# Editing an antibody against a Streptomyces fibronectin type-III domain protein

The starting design is an antibody Fv whose heavy chain (HC) and light chain (LC) sit across strands and loops of its target, a fibronectin type-III domain-containing protein from Streptomyces. Every structure and binding outcome here is a computed prediction, and none comes from an assay.

Target sequence: MTVSWDPKDPGDTVTTGYREGGCSGPSTADGPCFVRASGPLLTGNSFTFRSAPGRTVYFRVYAENAAHQKTGSAILTITT

Starting design: VH: QITLKESGPTLVKPTQTLTLTCTFSGFPLDYDDDEVSWIRQPPGKALEWLASIWNEDDPDYNPSLKSRLTVTKDTSKNQVVLTMTNMDPVDTATYYCARRGFDGDVYWGQGTLVTVSS VL: DIQMTQSPSSLSTSVGDRVTITCRASQDIDYFLAWYQQKPGKAPKLLIYDAKNLASGVASRFSGSGSGTDFTFTISSLQPEDVATYFCQQLFDLPATFGQGTKLEIK

Backbone model:
């Protein structure tokens, strides 16, 4: 399973990388989101992972700055 | 439905090594989109995160306990195993395993009390 | 590590009273904070996520507010079933540290 997102704007000097995560539903109002705080930042525009078939994944990517502050994307609904 | 259960000894002597097992039902552990954590709670005190494991090669440990902790996945048994060395009476606590994943769902085990005494 | 300082450590009050519990983070954690309820012998139950949002199936008398370093949890009108320990957890960075808890009792 590979998900991808738009690259950061060329003028963006604050985003140092991305973190992967998932949510309880298609909106942040449906329940909590999980963001992975460990491991190296994702520096590209895609993420590949193994998942059980037939799962519904509410994927979210977070742009992270040097202070570890995170801004989450829109939620992408995926059936694996 | 995903369920988690902690198992292992309930009484451990000081200096011994504790091994706890978190067993999963309804969910195979050989995928990358789930994280399993170990968390403990001494009686009447705050919860303390011990370790997390995302994939087999990527465990994270609480820095204050890192030299004493090992977490592994045993995918053939659908288990995550915590090992904690050199147990002391201050390590008496209820030990929980918990799971979160890209589906946003969080599951906790019911916990197991481990008493460390002579 | 990010320290979470919770107050008060215990609270005894009456049914129908407003309850306020606070957590302070040792650094800016934005909105990455959760509030939990824990009854004896049970695992924690999520009440509030992202500092302010009510978890599904949780009664509307529970609420959360704050961002950055200062966070508040409120029960607008205490009910008998709310006797429990309450605590916060920061989810900004590892280790995902917890407040020490507030034991809530009814007089």
């Amino acid at each position: 399973m590979t998900v991808s997102w738009d690259p950061k704007d060329p003028g963006d000097t604050v985003t140092t990388g991305y973190r992967e995560g998932g949510c309880s539903g298609p909106s942040t109002a449906d329940g909590p989101c999980f963001v992975r705080a460990s491991g190296p930042l994702l520096t590209g525009n895609s993420f590949t992972f193994r998942s059980a078939p037939g799962r519904t994944v509410y994927f979210r990517v977070y742009a992270e700055n040097a202070a570890h502050q995170k801004t989450g994307s829109a939620i992408l609904t995926i059936t694996t | 439905q995903i369920t988690l259960k902690e198992s292992g000894p309930t009484l451990v002597k000081p200096t011994q090594t504790l091994t706890l097992t978190c067993t999963f039902s309804g969910f195979p552990l050989d995928y990358d989109d789930d994280e399993v954590s170990w968390i403990r709670q001494p009686p009447g005190k705050a919860l303390e995160w011990l370790a997390s494991i995302w994939n087999e090669d990527d465990p994270d440990y609480n820095p204050s306990l890192k030299s004493r902790l090992t977490v592994t996945k045993d995918t053939s048994k659908n288990q995550v195993v915590l090992t904690m060395t050199n147990m002391d009476p201050v390590d008496t606590a209820t030990y929980y395993c918990a799971r979160r994943g890209f589906d946003g769902d969080v599951y906790w085990g019911q916990g197991t009390l481990v008493t460390v005494s002579s | 590590d990010i320290q979470m300082t919770q107050s008060p450590s215990s609270l005894s009050t009456s049914v129908g009273d407003r309850v306020t519990i606070t957590c302070r983070a040792s650094q800016d954690i934005d909105y990455f904070l959760a509030w939990y309820q824990q009854k004896p012998g049970k695992a924690p139950k999520l009440l509030i996520y992202d500092a302010k949002n009510l978890a599904s199936g949780v009664a509307s008398r529970f609420s959360g507010s704050g961002s950055g370093t200062d966070f508040t949890f409120t029960i607008s009108s205490l009910q008998p079933e709310d006797v429990a320990t309450y605590f916060c957890q920061q989810l900004f960075d590892l280790p995902a540290t917890f407040g020490q808890g507030t034991k809530l009792e009814i007089k």

Numbering runs sequentially along each chain rather than by an antibody scheme. Acidic residues in CDR-H1 and CDR-H2 face target R36, R50 and R55. In CDR-H3, HC F102 lies against target E20, G21 and G22 and the hydrophobic F34, F47, F49 and V57. The LC loops reach target A37, S38 and the stretch from H68 to K70. Each step edits the best design so far.

## Step 1: LC L94Y

Is it correct to say that LC L94Y is predicted to outperform the starting design?

Result: No, predicted binding is on par. In CDR-L3, leucine rests against target A37 and S38, while tyrosine keeps only S38. The larger ring brings no evident advantage, and the edit is dropped.

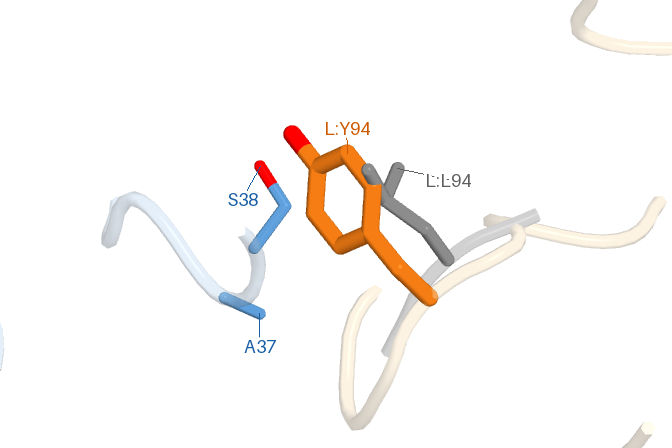
LC L94Y is shown with the old side chain in gray, the new one in orange, and target A37 and S38 in blue. Here and below, any dashes link polar atoms that lie close in one sampled model; the text counts only contacts that most of the models share.

## Step 2: HC R100M

Does HC R100M make the modelled complex less stable?

Result: No, computed stability is about the same. Both side chains lie against target F34 from CDR-H3, suggesting that this contact needs a long chain more than a positive charge. The starting design stays.

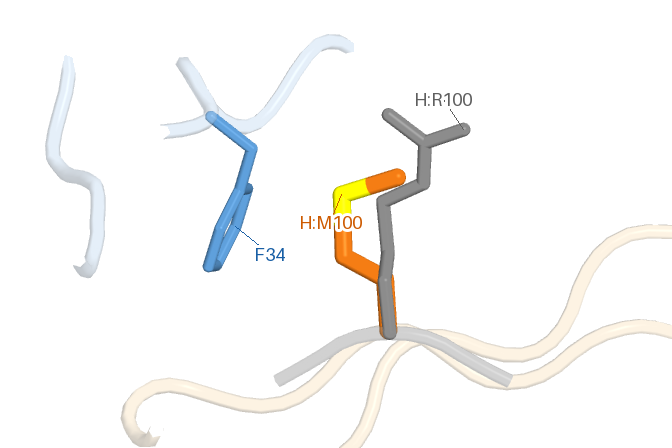
HC R100M is shown beside target F34.

## Step 3: HC G104P

What would you expect HC G104P to do to binding, if anything?

Result: Probably weaken it, according to the prediction. This CDR-H3 glycine hydrogen-bonds through its backbone to target C23 and S24. Proline loses both bonds and only grazes target S24 and F34. Its ring removes the backbone NH and restricts the loop's shape, either of which could matter. Glycine stays.

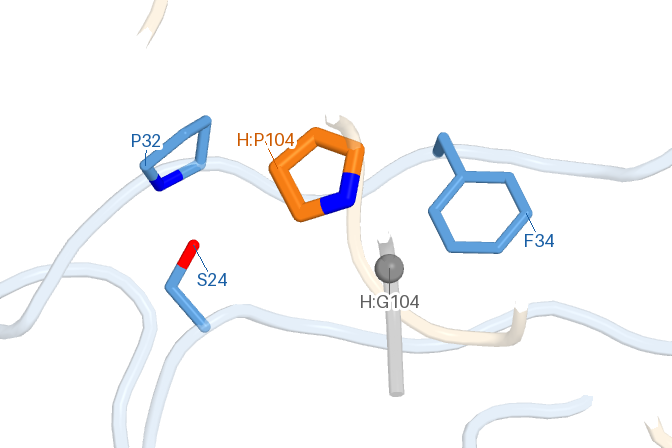
HC G104P is shown near target S24, P32 and F34, with the old binder laid onto the new pose.

## Step 4: HC D33F + HC G104P

Is HC D33F + HC G104P predicted to bind better than the starting design?

Result: No, it is predicted to underperform, and neither edit is kept. In CDR-H1, phenylalanine gives up aspartate's hydrogen bond to target S51 and salt bridge to R55, while adding contact with target V57. Proline again removes glycine's backbone bonds. Since it is unfavorable alone, the phenylalanine cannot be judged here.

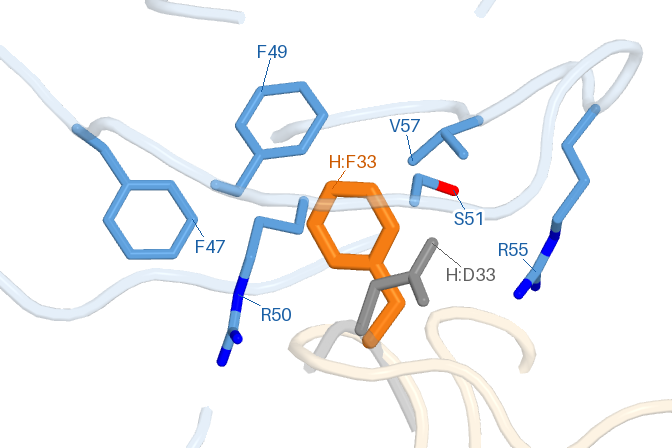
HC D33F is shown with target F49, S51, R55 and V57.

## Step 5: LC D30Q

Does LC D30Q destabilize the predicted association?

Result: No, the modelled association becomes more stable, and the edit is carried forward. The CDR-L1 aspartate hardly reaches target K70. Glutamine lies along target Q69 and K70 and hydrogen-bonds to the K70 backbone, while LC D28 gains a hydrogen bond to target Q69. Extra reach and an amide that can donate hydrogen bonds plausibly suit this strand.

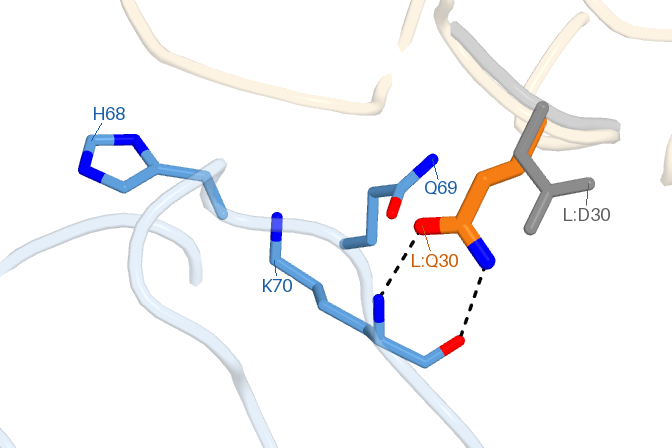
LC D30Q is shown beside target H68, Q69 and K70.

## Step 6: HC D33L + LC L94Y

How would you expect HC D33L + LC L94Y to affect binding strength?

Result: The pair is predicted to strengthen it, and both edits are carried forward. HC L33 keeps contact with target F49 but gives up the polar bonds to target S51 and R55. LC Y94 covers target A37 as well as S38, and HC F102 gains a backbone hydrogen bond with target C23.

Leucine may suit the aromatic surroundings better than a charged group, which is costly to shield from water. The neutral result of LC L94Y in step 1 points toward the HC edit, but that background differs, so the credit is uncertain.

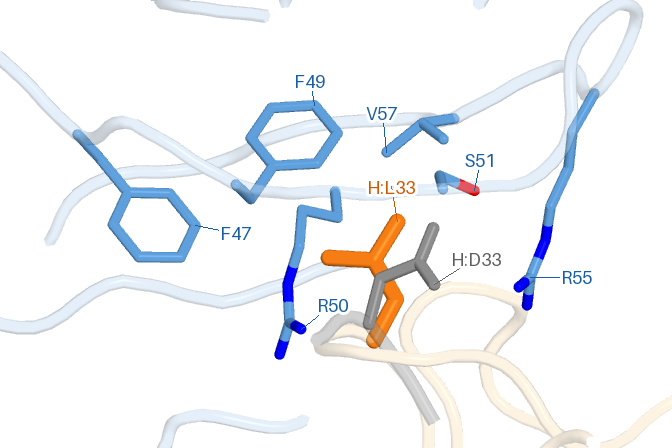
HC D33L is shown with target F47, F49, S51 and R55.

## Step 7: HC D60F + HC G104P

Is it correct to expect HC D60F + HC G104P to outperform the best design so far?

Result: No, its predicted binding is worse, and both edits are dropped. In CDR-H2, phenylalanine touches target S38 and G39 but cannot make aspartate's hydrogen bonds to them. HC G104 now only skims the target, and proline adds packing on target C23, S24, P32 and C33. However, HC F102 loses its backbone bond to target C23. Either edit could contribute.

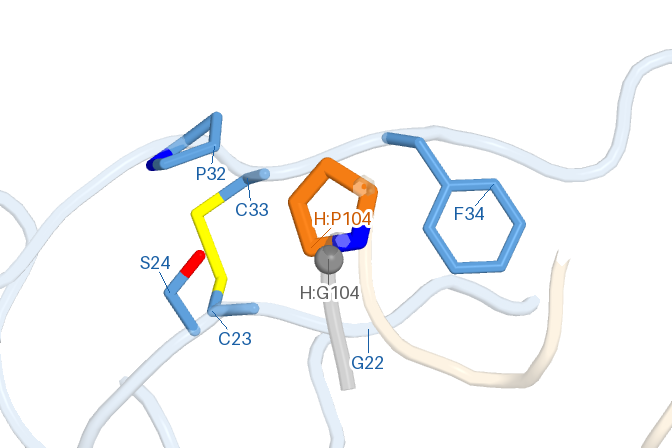
HC G104P is shown among target C23, S24, P32 and C33.

## Step 8: LC Q30D + LC Y94L

Does LC Q30D + LC Y94L make the modelled association less stable?

Result: Yes, computed stability falls, so the step 6 design stays. Restoring the original LC removes glutamine's packing and its bond to the target K70 backbone, along with tyrosine's contact with target A37. LC F32 also leaves target Y62. This step cannot separate the two reversions.

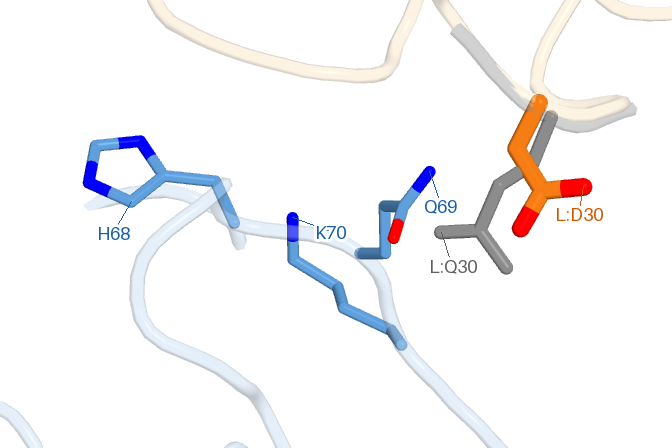
LC Q30D is shown near target H68, Q69 and K70.

## Step 9: LC Q30D

What, if anything, should LC Q30D alone do to binding?

Result: It is predicted to weaken it. Aspartate again loses the packing on target Q69 and K70 and the bond to the K70 backbone, with no other contact changing. Together with step 5, this isolates the predicted benefit of LC Q30, which stays.

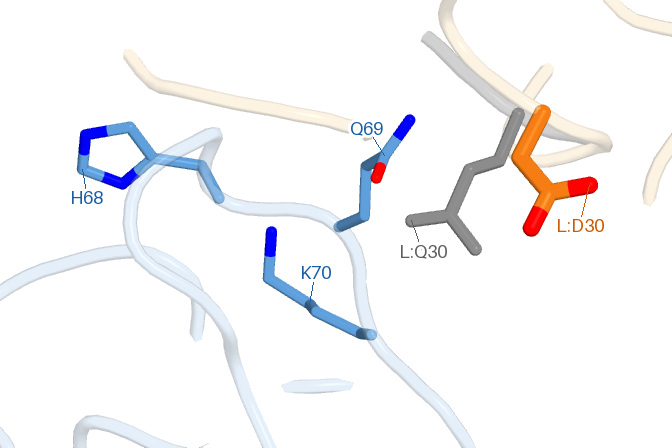
LC Q30D is shown alongside target H68, Q69 and K70.

## Step 10: HC L33W

Does HC L33W outperform the best design so far in predicted binding?

Result: No, the two are computed to be on par, and leucine stays. Leucine touches target F49, while tryptophan also reaches F47, V57 and F59. The patch evidently has room for a large ring. Losses elsewhere may offset the gain, as HC F102 leaves target E20 and HC V106 leaves target F34.

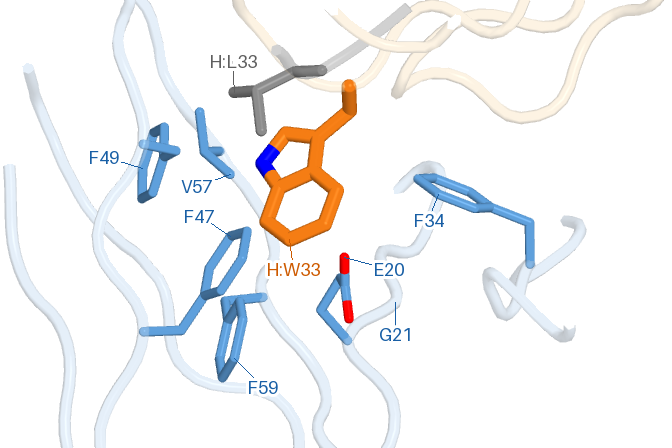
HC L33W is shown among target F47, F49, V57 and F59.

## Step 11: HC G104W + LC F32Y

Is the modelled complex less stable with HC G104W + LC F32Y?

Result: Yes, predicted stability drops, and neither edit is kept. Tryptophan presses against target C23, S24 and P32 through F34, where glycine makes only glancing contact. LC Y32 retains target V35 and K70 but loses Y62. Every variant replacing HC G104 has fared worse, suggesting a need for glycine's small size or flexibility, though the tyrosine may share the blame here.

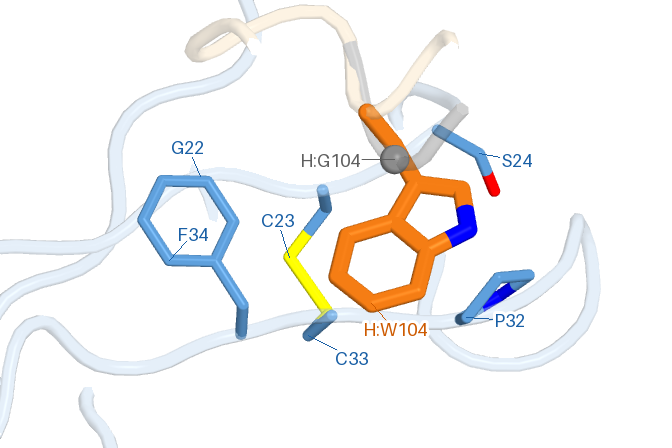
HC G104W is shown with target C23, S24, P32, C33 and F34.

## Step 12: HC L33Y + LC Y31F

What effect on binding would you expect from HC L33Y + LC Y31F?

Result: Probably none, by the prediction, so neither edit is kept. HC Y33 keeps target F49, adds packing on E20 and F47, and hydrogen-bonds to target E20 and R36. The LC edit loses faint contact with target R60 and Y62. The new bonds may only repay the cost of removing polar groups from water.

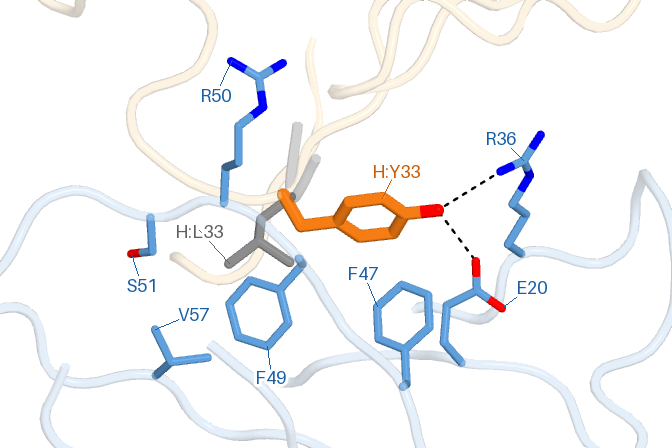
HC L33Y is shown with target E20, R36, F47 and F49.

## Step 13: HC D32I + HC F102P

Is it correct that HC D32I + HC F102P beats the best design so far in computed binding?

Result: No, predicted performance is on par, and the pair is dropped. Isoleucine keeps target F49 but loses aspartate's salt bridge and hydrogen bond to target R50. Proline gives up phenylalanine's packing on target E20 through G22 and V57, and its backbone bond to C23. HC D60 gains a salt bridge to target R36, but the contacts do not explain why such losses are tolerated.

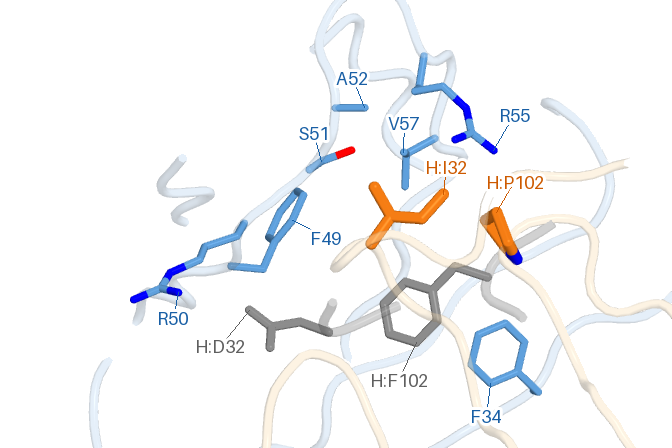
HC D32I + HC F102P is shown with target F34, F49, R50, S51 and V57.

## Step 14: HC D34V

Does HC D34V reduce the predicted stability of the complex?

Result: No, modelled stability is about the same. This CDR-H1 aspartate now only brushes target R55, and valine makes no lasting contact, so there seems little to gain or lose. Aspartate stays.

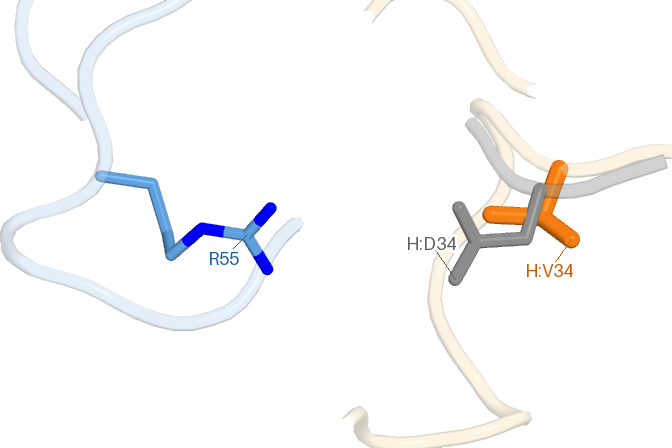
HC D34V is shown near target R55.

## Step 15: LC Q30Y + LC F92H

How do you expect binding to respond to LC Q30Y + LC F92H?

Result: It is predicted to weaken, and both edits are dropped. LC Y30 scarcely meets target K70 and loses glutamine's bond to its backbone. LC H92 gains a hydrogen bond to the target H68 backbone but loses packing on target Q69. Step 9 makes the loss of glutamine a likely cause, without clearing the histidine.

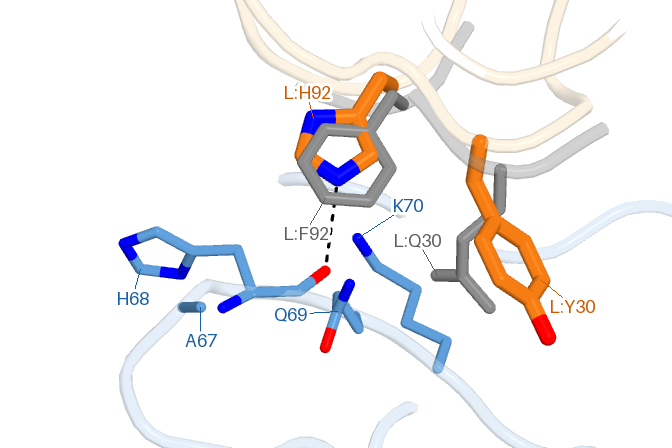
LC Q30Y + LC F92H is shown beside target A67, H68, Q69 and K70.

## Step 16: LC D93E

Is LC D93E predicted to outperform the best design so far?

Result: No, computed binding is on par, and aspartate stays. Its hydrogen bond from CDR-L3 to target H68 disappears, and the longer glutamate only grazes target A37 and H68. That bond appears dispensable, at least while the position remains acidic.

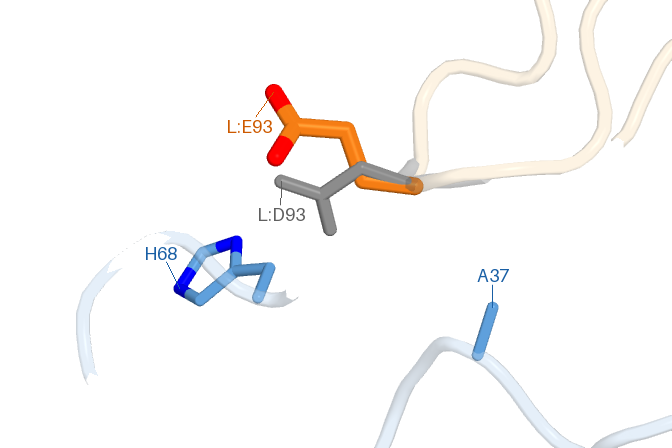
LC D93E is shown with target A37 and H68.

## Step 17: HC E35D + HC D105E

Does HC E35D + HC D105E make the modelled association less stable?

Result: No, it is predicted to become more stable, and both edits are carried forward. HC E35 has no consistent target contact, whereas the shorter aspartate sits against target F34 and forms a salt bridge with target R36, which loses its bridge to HC D58. HC D32 gains backbone hydrogen bonds to target R36 and R50.

HC D105E merely shifts a faint contact from target F34 to S24 and P32. A better-placed charge at HC position 35 is the likelier explanation, but neither edit is tested alone.

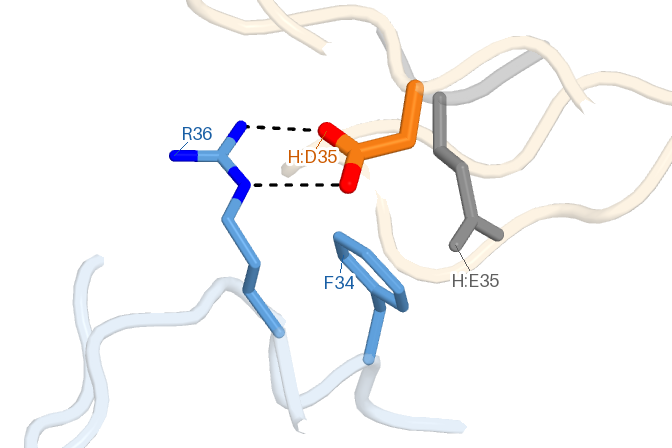
HC E35D is shown beside target F34 and R36.

## Step 18: LC D93I

What would you expect LC D93I to do to binding strength?

Result: The prediction is that it weakens binding, so aspartate stays. Isoleucine replaces the hydrogen bond to target H68 with nonpolar contact. Across the interface, HC D35 loses its salt bridge to target R36, and HC D32 loses a backbone bond to target R50. Since glutamate gives up the H68 bond without penalty in step 16, the lost charge or these distant changes may matter more.

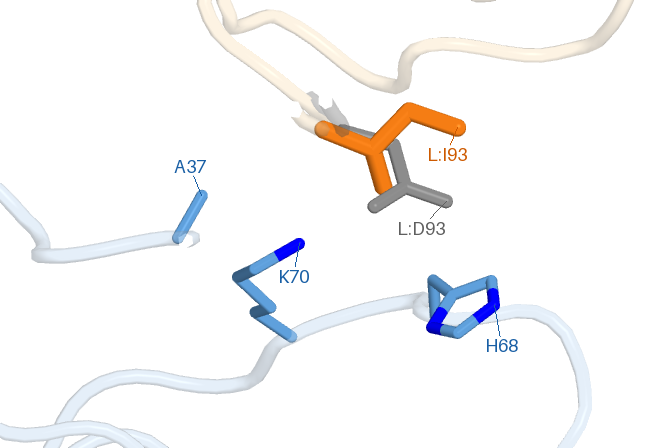
LC D93I is shown with target A37, H68 and K70.

## The final design

The best design overall comes from step 17 and carries HC D33L + HC E35D + HC D105E + LC D30Q + LC L94Y. Its predicted binding is far better than that of the starting design, and its interface is modelled with confidence.

Final design: VH: QITLKESGPTLVKPTQTLTLTCTFSGFPLDYDLDDVSWIRQPPGKALEWLASIWNEDDPDYNPSLKSRLTVTKDTSKNQVVLTMTNMDPVDTATYYCARRGFDGEVYWGQGTLVTVSS VL: DIQMTQSPSSLSTSVGDRVTITCRASQDIQYFLAWYQQKPGKAPKLLIYDAKNLASGVASRFSGSGSGTDFTFTISSLQPEDVATYFCQQLFDYPATFGQGTKLEIK

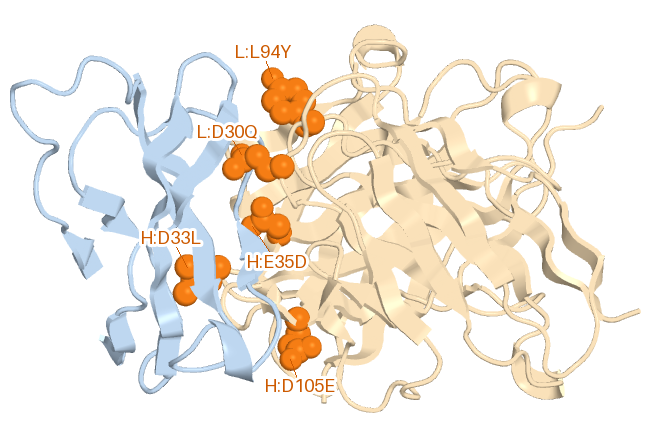
The whole final complex is shown with the target in pale blue, the binder in pale orange, and side chains that differ from the start as orange spheres.

## What this target wants from a binder

The predictions most clearly favor glutamine at LC position 30, lying along target Q69 and K70 and bonding to the backbone. Nearby, the aromatic LC F32, F92 and Y94 cover target V35, A37, S38, Y62 and H68 through K70.

At HC position 33, they favor an uncharged, largely hydrophobic side chain against target F49. Leucine is enough, and larger rings bring no clear gain. The favored design meets the target's arginines with acids: HC D35 pairs with target R36, HC D32 and E56 with target R50, and HC D30 with target R55. HC F102 fills much of the hydrophobic patch, although a variant replacing both it and HC D32 is tolerated.

The predictions argue against replacing HC G104, especially with proline, against giving up LC Q30, and against isoleucine at LC position 93, where either acid serves. Added contacts alone are a poor guide to predicted binding, because a gain at one residue often comes with losses elsewhere.